# Mutating an antibody Fv against ribosomal silencing factor RsfS

The target, RsfS from Synergistales: MNILKEDLVRRYGWIPKVLASKKAKDIISIDISEVSGFADVFFITSSISDAHMKALLDIVTEALDERHVEYIVEGKNSNLWRLIDCGDVIIHIFSSEGREFYNLERIWGDAPQLQYDEDGEILSTASVC

The starting Fv: VH: EVQLVQSGAEVKKPGASVKVSCKASGYTSADVYMHWVRQAPGQGLEWIGYIFLFNGDTTYRRKFQGRVTMTADTSTSTVYMELSSLRSEDTAVYYCARLSLSSGAFDYWGQGTLVTVSS VL: DVQVTQSPSSLSASVGDRVTITCRSSQSLSESLASKLLSWYLHKPGKAPQLLIYEASKRASGVPDRFSGSGSGTDFTLTISSLQPEDFATYYCQQMGPDYSTFGQGTKVEIK

Computed backbone of the complex, before any changes:
């Protein structure tokens, strides 16, 4: 059973807002709860530089620390792909090149996706209504 | 710490199939891809293909297309590689290897499984 | 498919020697991706391969600083600045692509 939009916003809506506060590019969420045994939701975003990728990792992990959420970081030294595993949620930070190369969106193309604007709010689309 | 433990050595006749298992100590979200690599006697390393662990999608090197099948059982943290229509040149040590997100490379390898194909 | 060619296929050296192994890819990905997806491994008989270098020039955890990698585009080099007894092995470069991975044919480093 896929996650209701209201529950997604209630439980995880702070994530895209934290990412947007550091000017993350192209923020999306993918509901993988019906197709994955590992997690319920991916958040995927792009950085514009290696320094920006590190800054995005830092602000997300600081926000997780403040919330007392346990997490594991993978790829903390990668310039293509870093991820933060919070259990039910996995946050993926790519360079534009890494995002195109690994192409997680296409692999999960049948799963429900939402796009987020520069304030971290869900973009109004037909899939939202 | 990831450990990859493979099934034991196999002896097969030409035309048979072999199924090699690779059990991880546990899967995490970092276990995105599992690859298989072999080394025939006196030869170099040869990549066979991978399985994407989140949804089971596979990609195989062209020479193995149609003879190899990779599957995963996430409930047992085990990946399988089956090679069919075996020939003597398929005699090799077969390795599973995990792709690391931090390096983009194979940082963890199974101990290897010797498959011998002899008439 | 991309092919990767190593040179030399074998060499003889003594402890303390400087060794250089080259790897040439038949076609590159974008220049930024090619280096980020180029790796070097050490392999000894009866053992699993061991990652030495990733992203063309970054040492894997626990790898001594006598190992260094360089290069970009289609041409890459592994250098061992002073061979140790444990370094006599076969070395492989690897190019990762979107739908493939290709190993060089290997370079066997033997004791003189």
């Amino acid at each position: 059973m896929n996650i209701l939009k209201e529950d997604l916003v209630r439980r995880y809506g702070w994530i895209p807002k934290v990412l947007a506060s550091k000017k993350a590019k192209d923020i999306i969420s993918i509901d993988i709860s019906e197709v994955s045994g590992f997690a319920d939701v991916f958040f995927i975003t792009s950085s514009i530089s290696d320094a920006h990728m590190k800054a995005l990792l830092d602000i997300v992990t600081e926000a997780l620390d403040e919330r007392h959420v346990e997490y594991i970081v993978e790829g903390k030294n990668s310039n293509l792909w870093r991820l933060i595993d919070c259990g039910d949620v996995i946050i993926h930070i790519f360079s534009s090149e890494g995002r195109e190369f690994y192409n997680l969106e296409r692999i999960w193309g049948d799963a429900p996706q939402l796009q987020y604007d520069e304030d971290g709010e869900i973009l109004s689309t037909a899939s939202v209504c | 710490e990831v450990q990859l433990v493979q099934s034991g050595a196999e002896v097969k006749k030409p035309g048979a199939s072999v199924k090699v298992s690779c059990k991880a100590s546990g899967y995490t979200s970092a276990d995105v891809y599992m690859h298989w690599v072999r080394q025939a006697p006196g030869q170099g390393l040869e990549w066979i293909g991978y399985i994407f662990l989140f949804n089971g999608d596979t990609t195989y090197r062209r020479k193995f297309q149609g003879r190899v099948t990779m599957t995963a059982d996430t409930s047992t943290s085990t990946v399988y590689m089956e090679l069919s229509s075996l020939r003597s040149e398929d005699t090799a040590v077969y390795y599973c290897a995990r792709l690391s997100l931090s390096s983009g490379a194979f940082d963890y390898w199974g101990q290897g499984t010797l498959v011998t194909v002899s008439s | 498919d991309v092919q990767v060619t190593q040179s030399p296929s074998s060499l003889s050296a003594s402890v303390g020697d400087r060794v250089t192994i080259t790897c040439r890819s038949s076609q590159s990905l974008s220049e930024s991706l090619a280096s980020k997806l180029l790796s070097w491994y050490l392999h000894k008989p009866g053992k699993a391969p061991q990652l030495l270098i990733y992203e063309a020039s970054k040492r894997a955890s626990g790898v001594p600083d006598r190992f260094s990698g360089s290069g970009s585009g289609t041409d890459f080099t592994l250098t061992i600045s002073s061979l140790q007894p444990e370094d006599f092995a076969t070395y492989y470069c690897q190019q990762m692509g979107p739908d493939y991975s290709t190993f060089g044919q290997g370079t066997k480093v033997e004791i003189k």

Antibody residues are marked HC (heavy chain) or LC (light chain) and numbered sequentially along each chain. Unmarked residues belong to the target. However plausible, the structures and binding effects described here are computed, not measured.

At the start, the heavy chain meets a largely hydrophobic surface including F38, F42, W81, I90, I107 and W108, with acidic E74 and D85 nearby. The light chain covers L80, E97 and F101. Each round mutates the best design so far and is compared with it.

## Round 1: HC A30->R / HC F52->Y / HC L101->F

HC A30 grazes E74, HC F52 rests against I107 and W108, and HC L101 lies on W81. With all three mutations in place, predicted binding stays about level, and the starting design is kept.

HC R30 reaches F38 and forms a salt bridge with D85, HC Y52 keeps the same partners, and HC F101 adds L83. The extra contacts bring no clear benefit, perhaps because desolvating and immobilizing an arginine has its own cost.

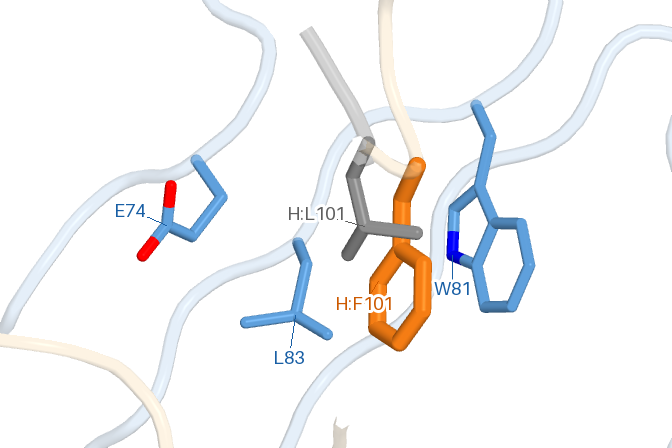
HC L101->F, with the old side chain gray, the new one orange, and target E74, W81 and L83 blue. Here and below, any dashes link polar atoms that lie close in one sampled model; the text counts only contacts that most of the models share.

## Round 2: HC Y27->L / HC L101->N / LC M96->I

HC Y27 has no stable target partner, HC L101 in CDR-H3 lies on W81, and LC M96 brushes F101. These mutations likely make a looser binder, by prediction, and are dropped.

The variant cannot be placed reliably on the target. A polar asparagine may be a poor partner for the W81 ring, but its effect cannot be separated from the other two.

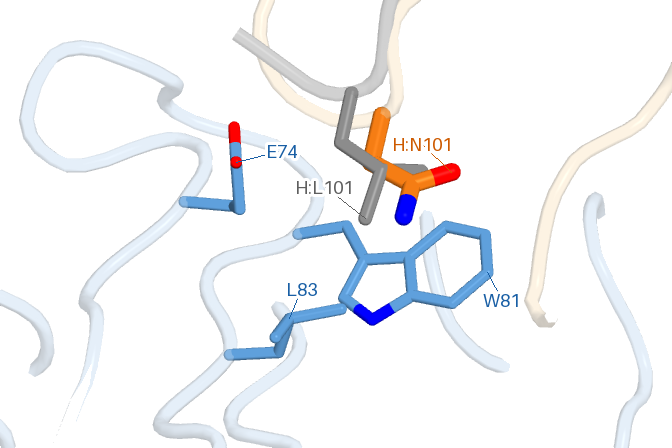
HC L101->N, overlaid on the earlier design's pose beside E74, W81 and L83.

## Round 3: HC A30->T / HC D31->L / HC G104->S

In CDR-H1, HC A30 grazes E74 and HC D31 makes no lasting contact. In CDR-H3, HC G104 only just reaches Y102. In the run's predictions, the trio appears to boost binding greatly, and it is carried forward.

HC T30 meets F38, HC L31 settles against L83 and I90, and HC S104 hydrogen-bonds to Y102. Elsewhere HC Y33 gains W81 and HC L101 gains E74 and S78, while contacts with G75 and N77 lapse. Replacing a charge with leucine beside hydrophobic residues plausibly helps, as may the new hydrogen bond, but no mutation can be credited alone.

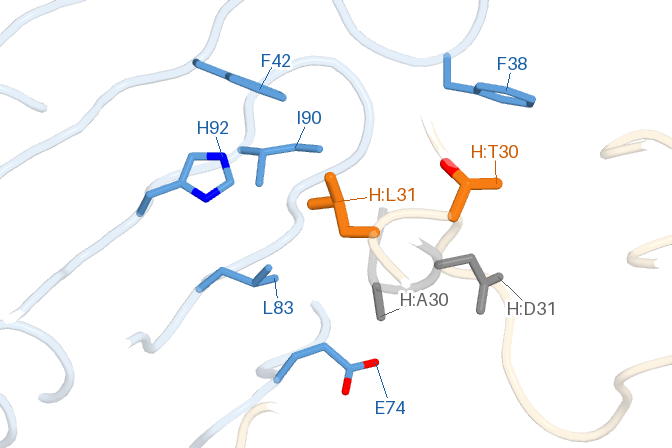
HC D31->L and HC A30->T near F38, E74, L83 and I90.

## Round 4: LC S32->R

LC S32, in CDR-L1, hydrogen-bonds to E97. With arginine in its place, computed binding falls, so serine stays.

LC R32 forms a salt bridge with E97, but LC S30 loses its hydrogen bond and LC K36 its salt bridge to that same glutamate. The long side chain seems to displace the partners E97 already has.

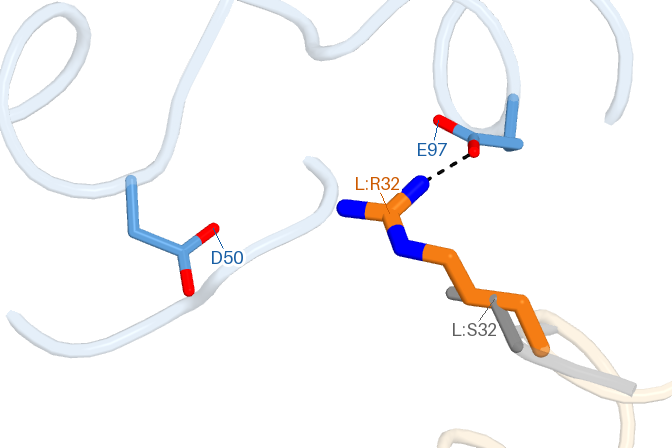
LC S32->R with target D50 and E97.

## Round 5: HC S29->F / HC F52->I / LC S30->T

HC S29 skims E74 and D85, HC F52 lies against L104 and I107, and LC S30 hydrogen-bonds to E97. The combination is expected to bind more loosely than the best design so far and is set aside.

HC F29 finds F38 and I90, but HC I52 hardly reaches I107 and LC T30 lets go of E97. Isoleucine may be too short to replace the ring against the target's helix.

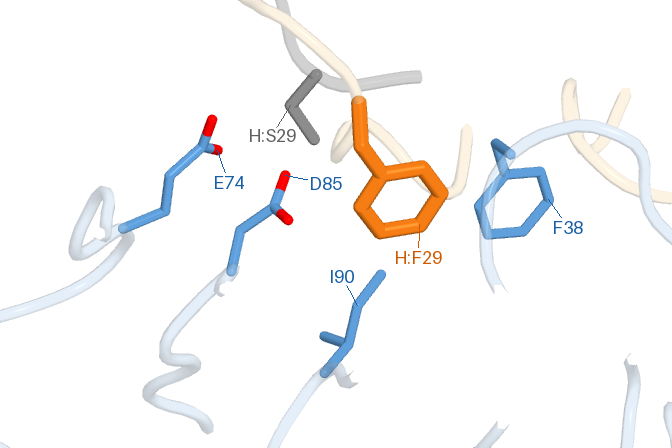
HC S29->F among F38, E74, D85 and I90.

## Round 6: HC S104->I

HC S104 hydrogen-bonds to Y102. As modelled, isoleucine here appears to compromise binding severely, and serine is retained.

HC I104 touches L80, F101 and Y102, but its side chain cannot hydrogen-bond. HC F52 also loses L104, HC L101 loses E74 and LC S30 loses E97. A bulky, branched residue probably pushes the surrounding interface out of position.

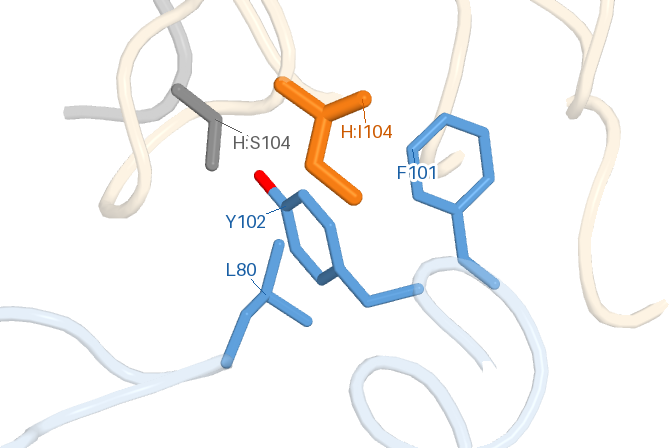
HC S104->I beside L80, F101 and Y102.

## Round 7: LC S32->H / LC L37->V / LC P98->F

LC S32 bonds to E97, while LC L37 and LC P98 both lean on F101. With these mutations in place, predicted binding falls sharply, and none is kept.

LC V37 and LC F98 still touch F101, and the latter adds E100. However, LC H32 scarcely meets E97, and LC S30 loses its bond there too. As in round 4, disturbed bonding around E97 may contribute, as may removing a rigid proline from CDR-L3.

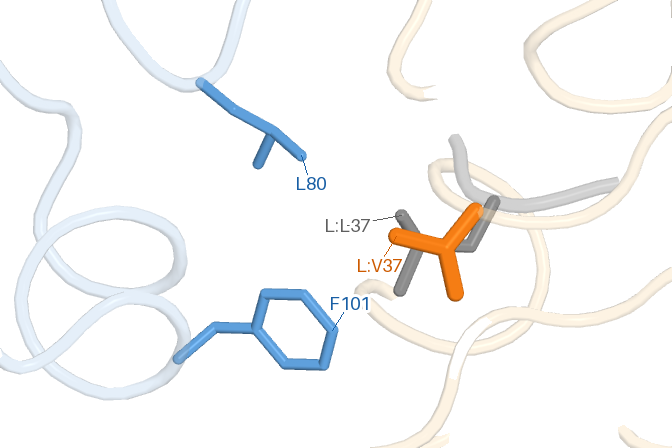
LC L37->V next to L80 and F101.

## Round 8: HC Y33->F / HC F52->Y / LC K36->D

HC Y33 contacts W81 and Y102, and HC F52 contacts L104 and I107. LC K36 lies along N79 and L80 and pairs with the charge of E97. The prediction is that these mutations make a much looser binder, so they are discarded.

HC Y52 hydrogen-bonds to W108, but HC F33 merely brushes I107, LC D36 disengages, and HC T30 and HC L31 lose their hydrophobic contacts. Repulsion between the new aspartate and E97 is a plausible cause, though not an isolated one.

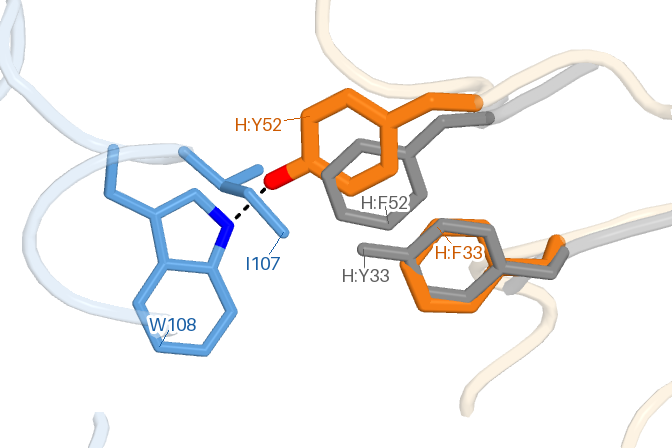
HC F52->Y and HC Y33->F near I107 and W108, with the old binder overlaid on the new pose.

## Round 9: HC F54->M / HC L101->Q / LC S32->K

HC F54 nestles against I32, F42 and W108. HC L101 touches E74, W81 and L83 and bonds through its backbone to S78, and LC S32 bonds to E97. By computation, the set appears to compromise binding heavily and is not adopted.

No dependable bound structure emerges, so contacts cannot explain the result. Giving up an aromatic ring and a leucine together could weaken two hydrophobic anchors at once.

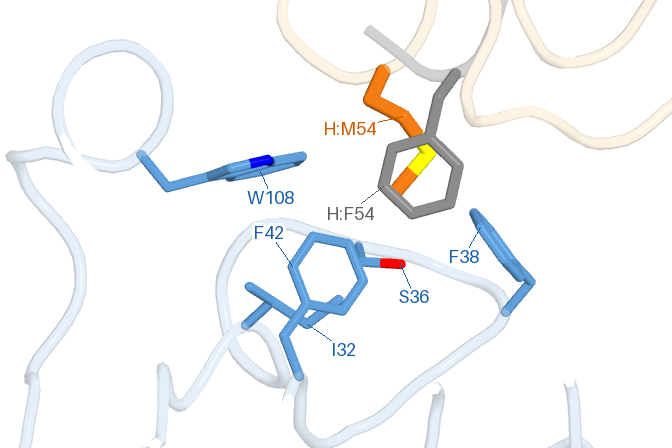
HC F54->M with I32, S36, F38, F42 and W108.

## Round 10: HC N55->Y

HC N55, in CDR-H2, rests on W108. With tyrosine in place, modelled binding falls, and asparagine remains.

HC Y55 instead lies against I107 and hydrogen-bonds to its backbone. Leaving W108 may cost more than this gains, although the contacts offer no clear explanation.

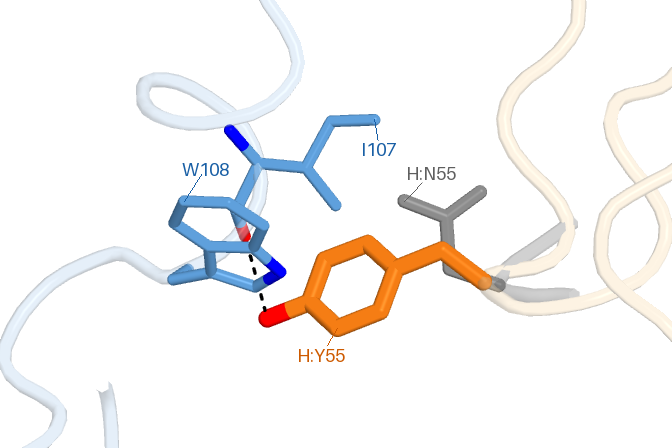
HC N55->Y beside I107 and W108.

## Round 11: HC Y33->F

HC Y33, in CDR-H1, sits against W81 and Y102. Removing its hydroxyl is predicted to make a tighter binder, and this becomes the best design so far.

HC F33 keeps both partners while its neighbors shift. HC T30 trades F38 for a hydrogen bond to D85, HC V32 gains W81, HC F54 gains L83, and HC L31 leaves L83 and I90. The benefit may come from this resettling. Round 8 includes the same mutation, showing how companions can mask a useful change.

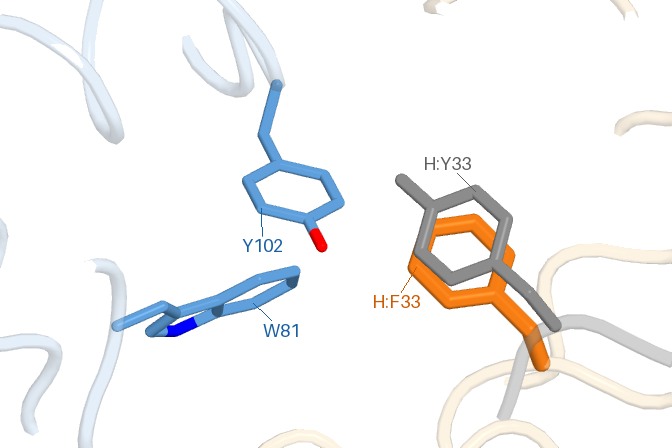
HC Y33->F with W81 and Y102.

## Round 12: HC T30->N

HC T30 now touches and hydrogen-bonds to D85. In the predictions, asparagine appears to compromise binding, so threonine stays.

HC N30 moves to F38. HC V32 loses W81 and HC R98 loses a salt bridge with E74, although HC S104 regains a bond to Y102. Threonine's compact, branched shape may hold CDR-H1 in a position that suits its neighbors.

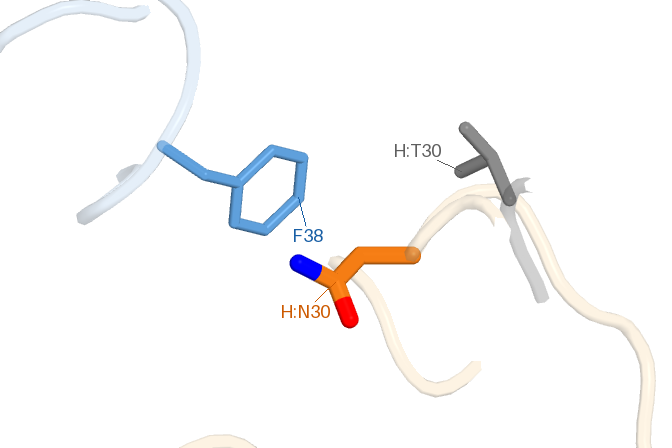
HC T30->N near F38, with the old binder overlaid on the new pose.

## Round 13: HC T30->N / LC L29->F / LC L37->T

HC T30 bonds to D85, and both light-chain leucines touch F101. With the three mutations in place, expected binding falls, and the round 11 design stands.

LC F29 and LC T37 maintain contact with F101, but HC N30 has no stable partner and the salt bridge from HC R98 to E74 breaks again. Given round 12, the asparagine could account for the decline.

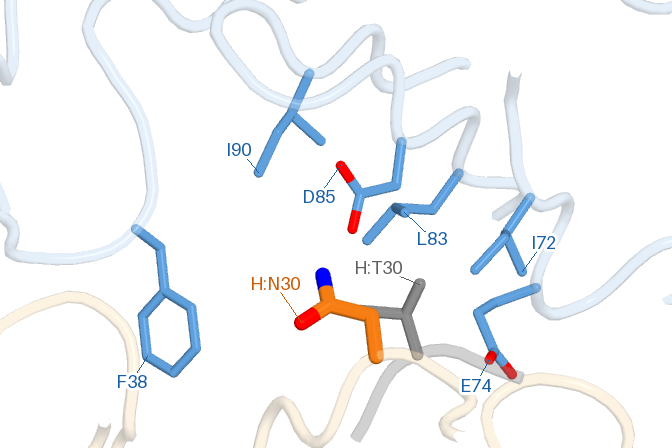
HC T30->N amid F38, I72, E74 and D85.

## Round 14: HC T28->I / HC F54->L / LC P98->Q

HC T28 grazes I72 and LC P98 leans on F101. HC F54 is surrounded by F38, F42, L83, I90 and W108, its backbone bonded to S36. These mutations likely make a far looser binder, as modelled, and are dropped.

HC L54 loses S36, L83 and I90, HC I28 finds no partner, and HC T30 loses its bond to D85. LC Q98 bonds to the F101 backbone. Leucine probably underfills the hydrophobic pocket, though the other mutations may share the blame.

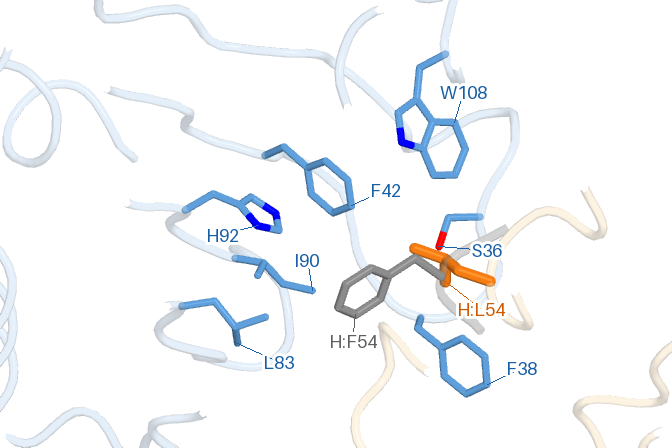
HC F54->L among F38, F42, L83, I90 and W108.

## Round 15: HC Y27->A / HC F33->Y / LC L29->I

HC Y27 lightly touches I72, HC F33 sits against W81 and Y102, and LC L29 contacts F101. In the run's predictions, the combination appears to boost binding greatly, and all three mutations are carried forward.

The restored HC Y33 keeps the same partners, while HC A27 and LC I29 make no lasting contact. HC T30 adds packing and a backbone hydrogen bond to E74, HC F52 gains F42, and LC K36 leaves L80. The effect may be indirect, through how the loops sit. Since phenylalanine is favored when tested alone in round 11, the returning tyrosine cannot be assumed responsible.

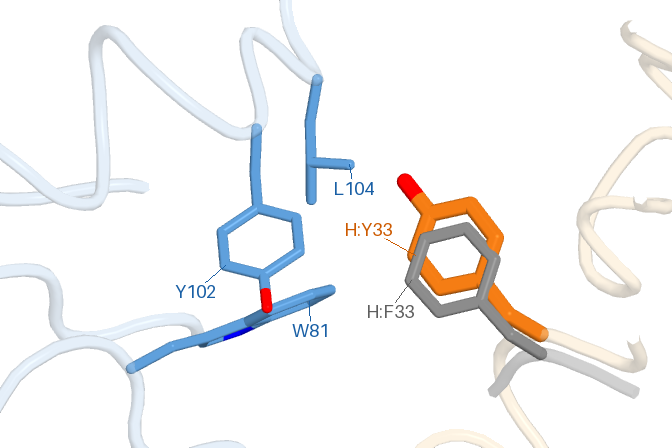
HC F33->Y beside W81, Y102 and L104.

## Round 16: HC L53->V / HC F54->W / LC G97->S

HC L53 skims F38 and LC G97 skims F101. HC F54 contacts F38, F42, I90 and W108 and bonds to S36. With these mutations in place, computed binding falls steeply, so they are rejected.

HC W54 gains L83 and H92 but gives up W108 and S36. HC V53 disengages, LC S97 still only skims F101, HC T30 loses D85 and HC F52 loses F42. Tryptophan may be too large to fit without displacing its neighbors.

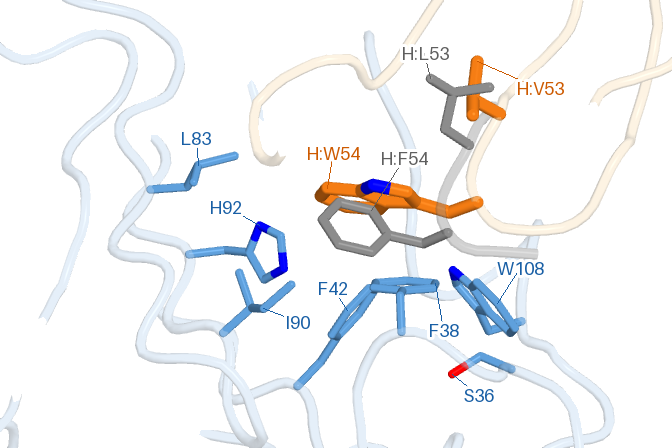
HC F54->W and HC L53->V near F38, F42, L83, H92 and W108.

## Round 17: HC V32->T / HC Y33->K / HC S104->G

HC V32 and HC Y33 both touch W81, and HC Y33 also meets Y102, the hydrogen-bond partner of HC S104. As computed, the mutations appear to compromise binding severely and are not kept.

The variant's placement is too uncertain to assign contacts. Putting polar and charged groups against aromatic rings while removing the serine hydroxyl is plausibly costly.

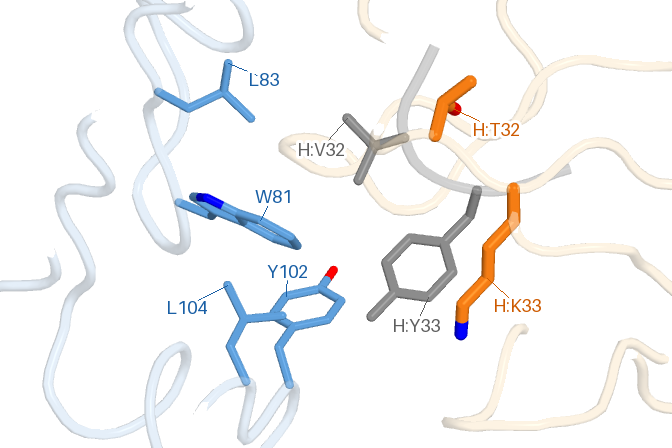
HC Y33->K and HC V32->T with W81, L83, Y102 and L104.

## The final design

The best design overall comes from round 15 and is predicted to bind far better than the start. It carries HC Y27->A / HC A30->T / HC D31->L / HC G104->S / LC L29->I, and its interface is modelled with confidence.

Its sequence: VH: EVQLVQSGAEVKKPGASVKVSCKASGATSTLVYMHWVRQAPGQGLEWIGYIFLFNGDTTYRRKFQGRVTMTADTSTSTVYMELSSLRSEDTAVYYCARLSLSSSAFDYWGQGTLVTVSS VL: DVQVTQSPSSLSASVGDRVTITCRSSQSISESLASKLLSWYLHKPGKAPQLLIYEASKRASGVPDRFSGSGSGTDFTLTISSLQPEDFATYYCQQMGPDYSTFGQGTKVEIK

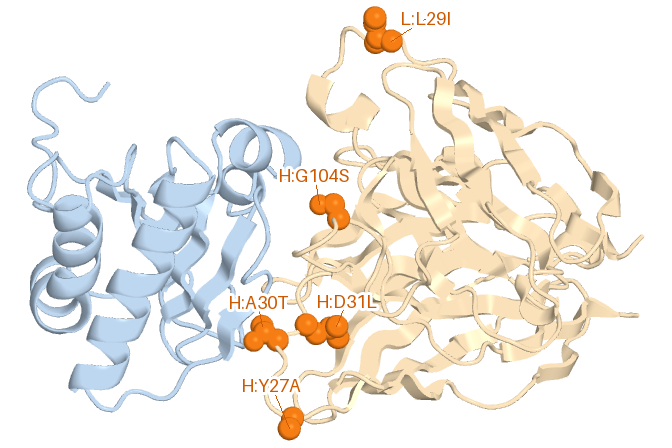
The final complex, with the target pale blue, the binder pale orange and side chains that differ from the start as orange spheres.

## What RsfS wants from a binder

The predictions favor hydrophobic side chains of closely matched size. Phenylalanine suits HC 54, against F38, F42, I90 and W108, and HC 52, against F42, L104, I107 and W108. W81 is covered by HC V32, HC L101 and an aromatic ring at HC 33, while F101 is covered by LC L33, LC L37 and LC P98.

Around these, the predictions favor small hydroxyl-bearing residues: threonine at HC 30 for D85 and E74, serine at HC 104 for Y102, and serine at LC 32 near E97. HC R98 supplies a positive charge for E74.

Single mutations argue against isoleucine at HC 104, tyrosine at HC 55, arginine at LC 32 and asparagine at HC 30. Combined mutations argue, less certainly, against resizing HC F54, placing polar side chains against W81, or putting an acid near E97. Above all, the predictions tend to disfavor a new contact that displaces several existing ones.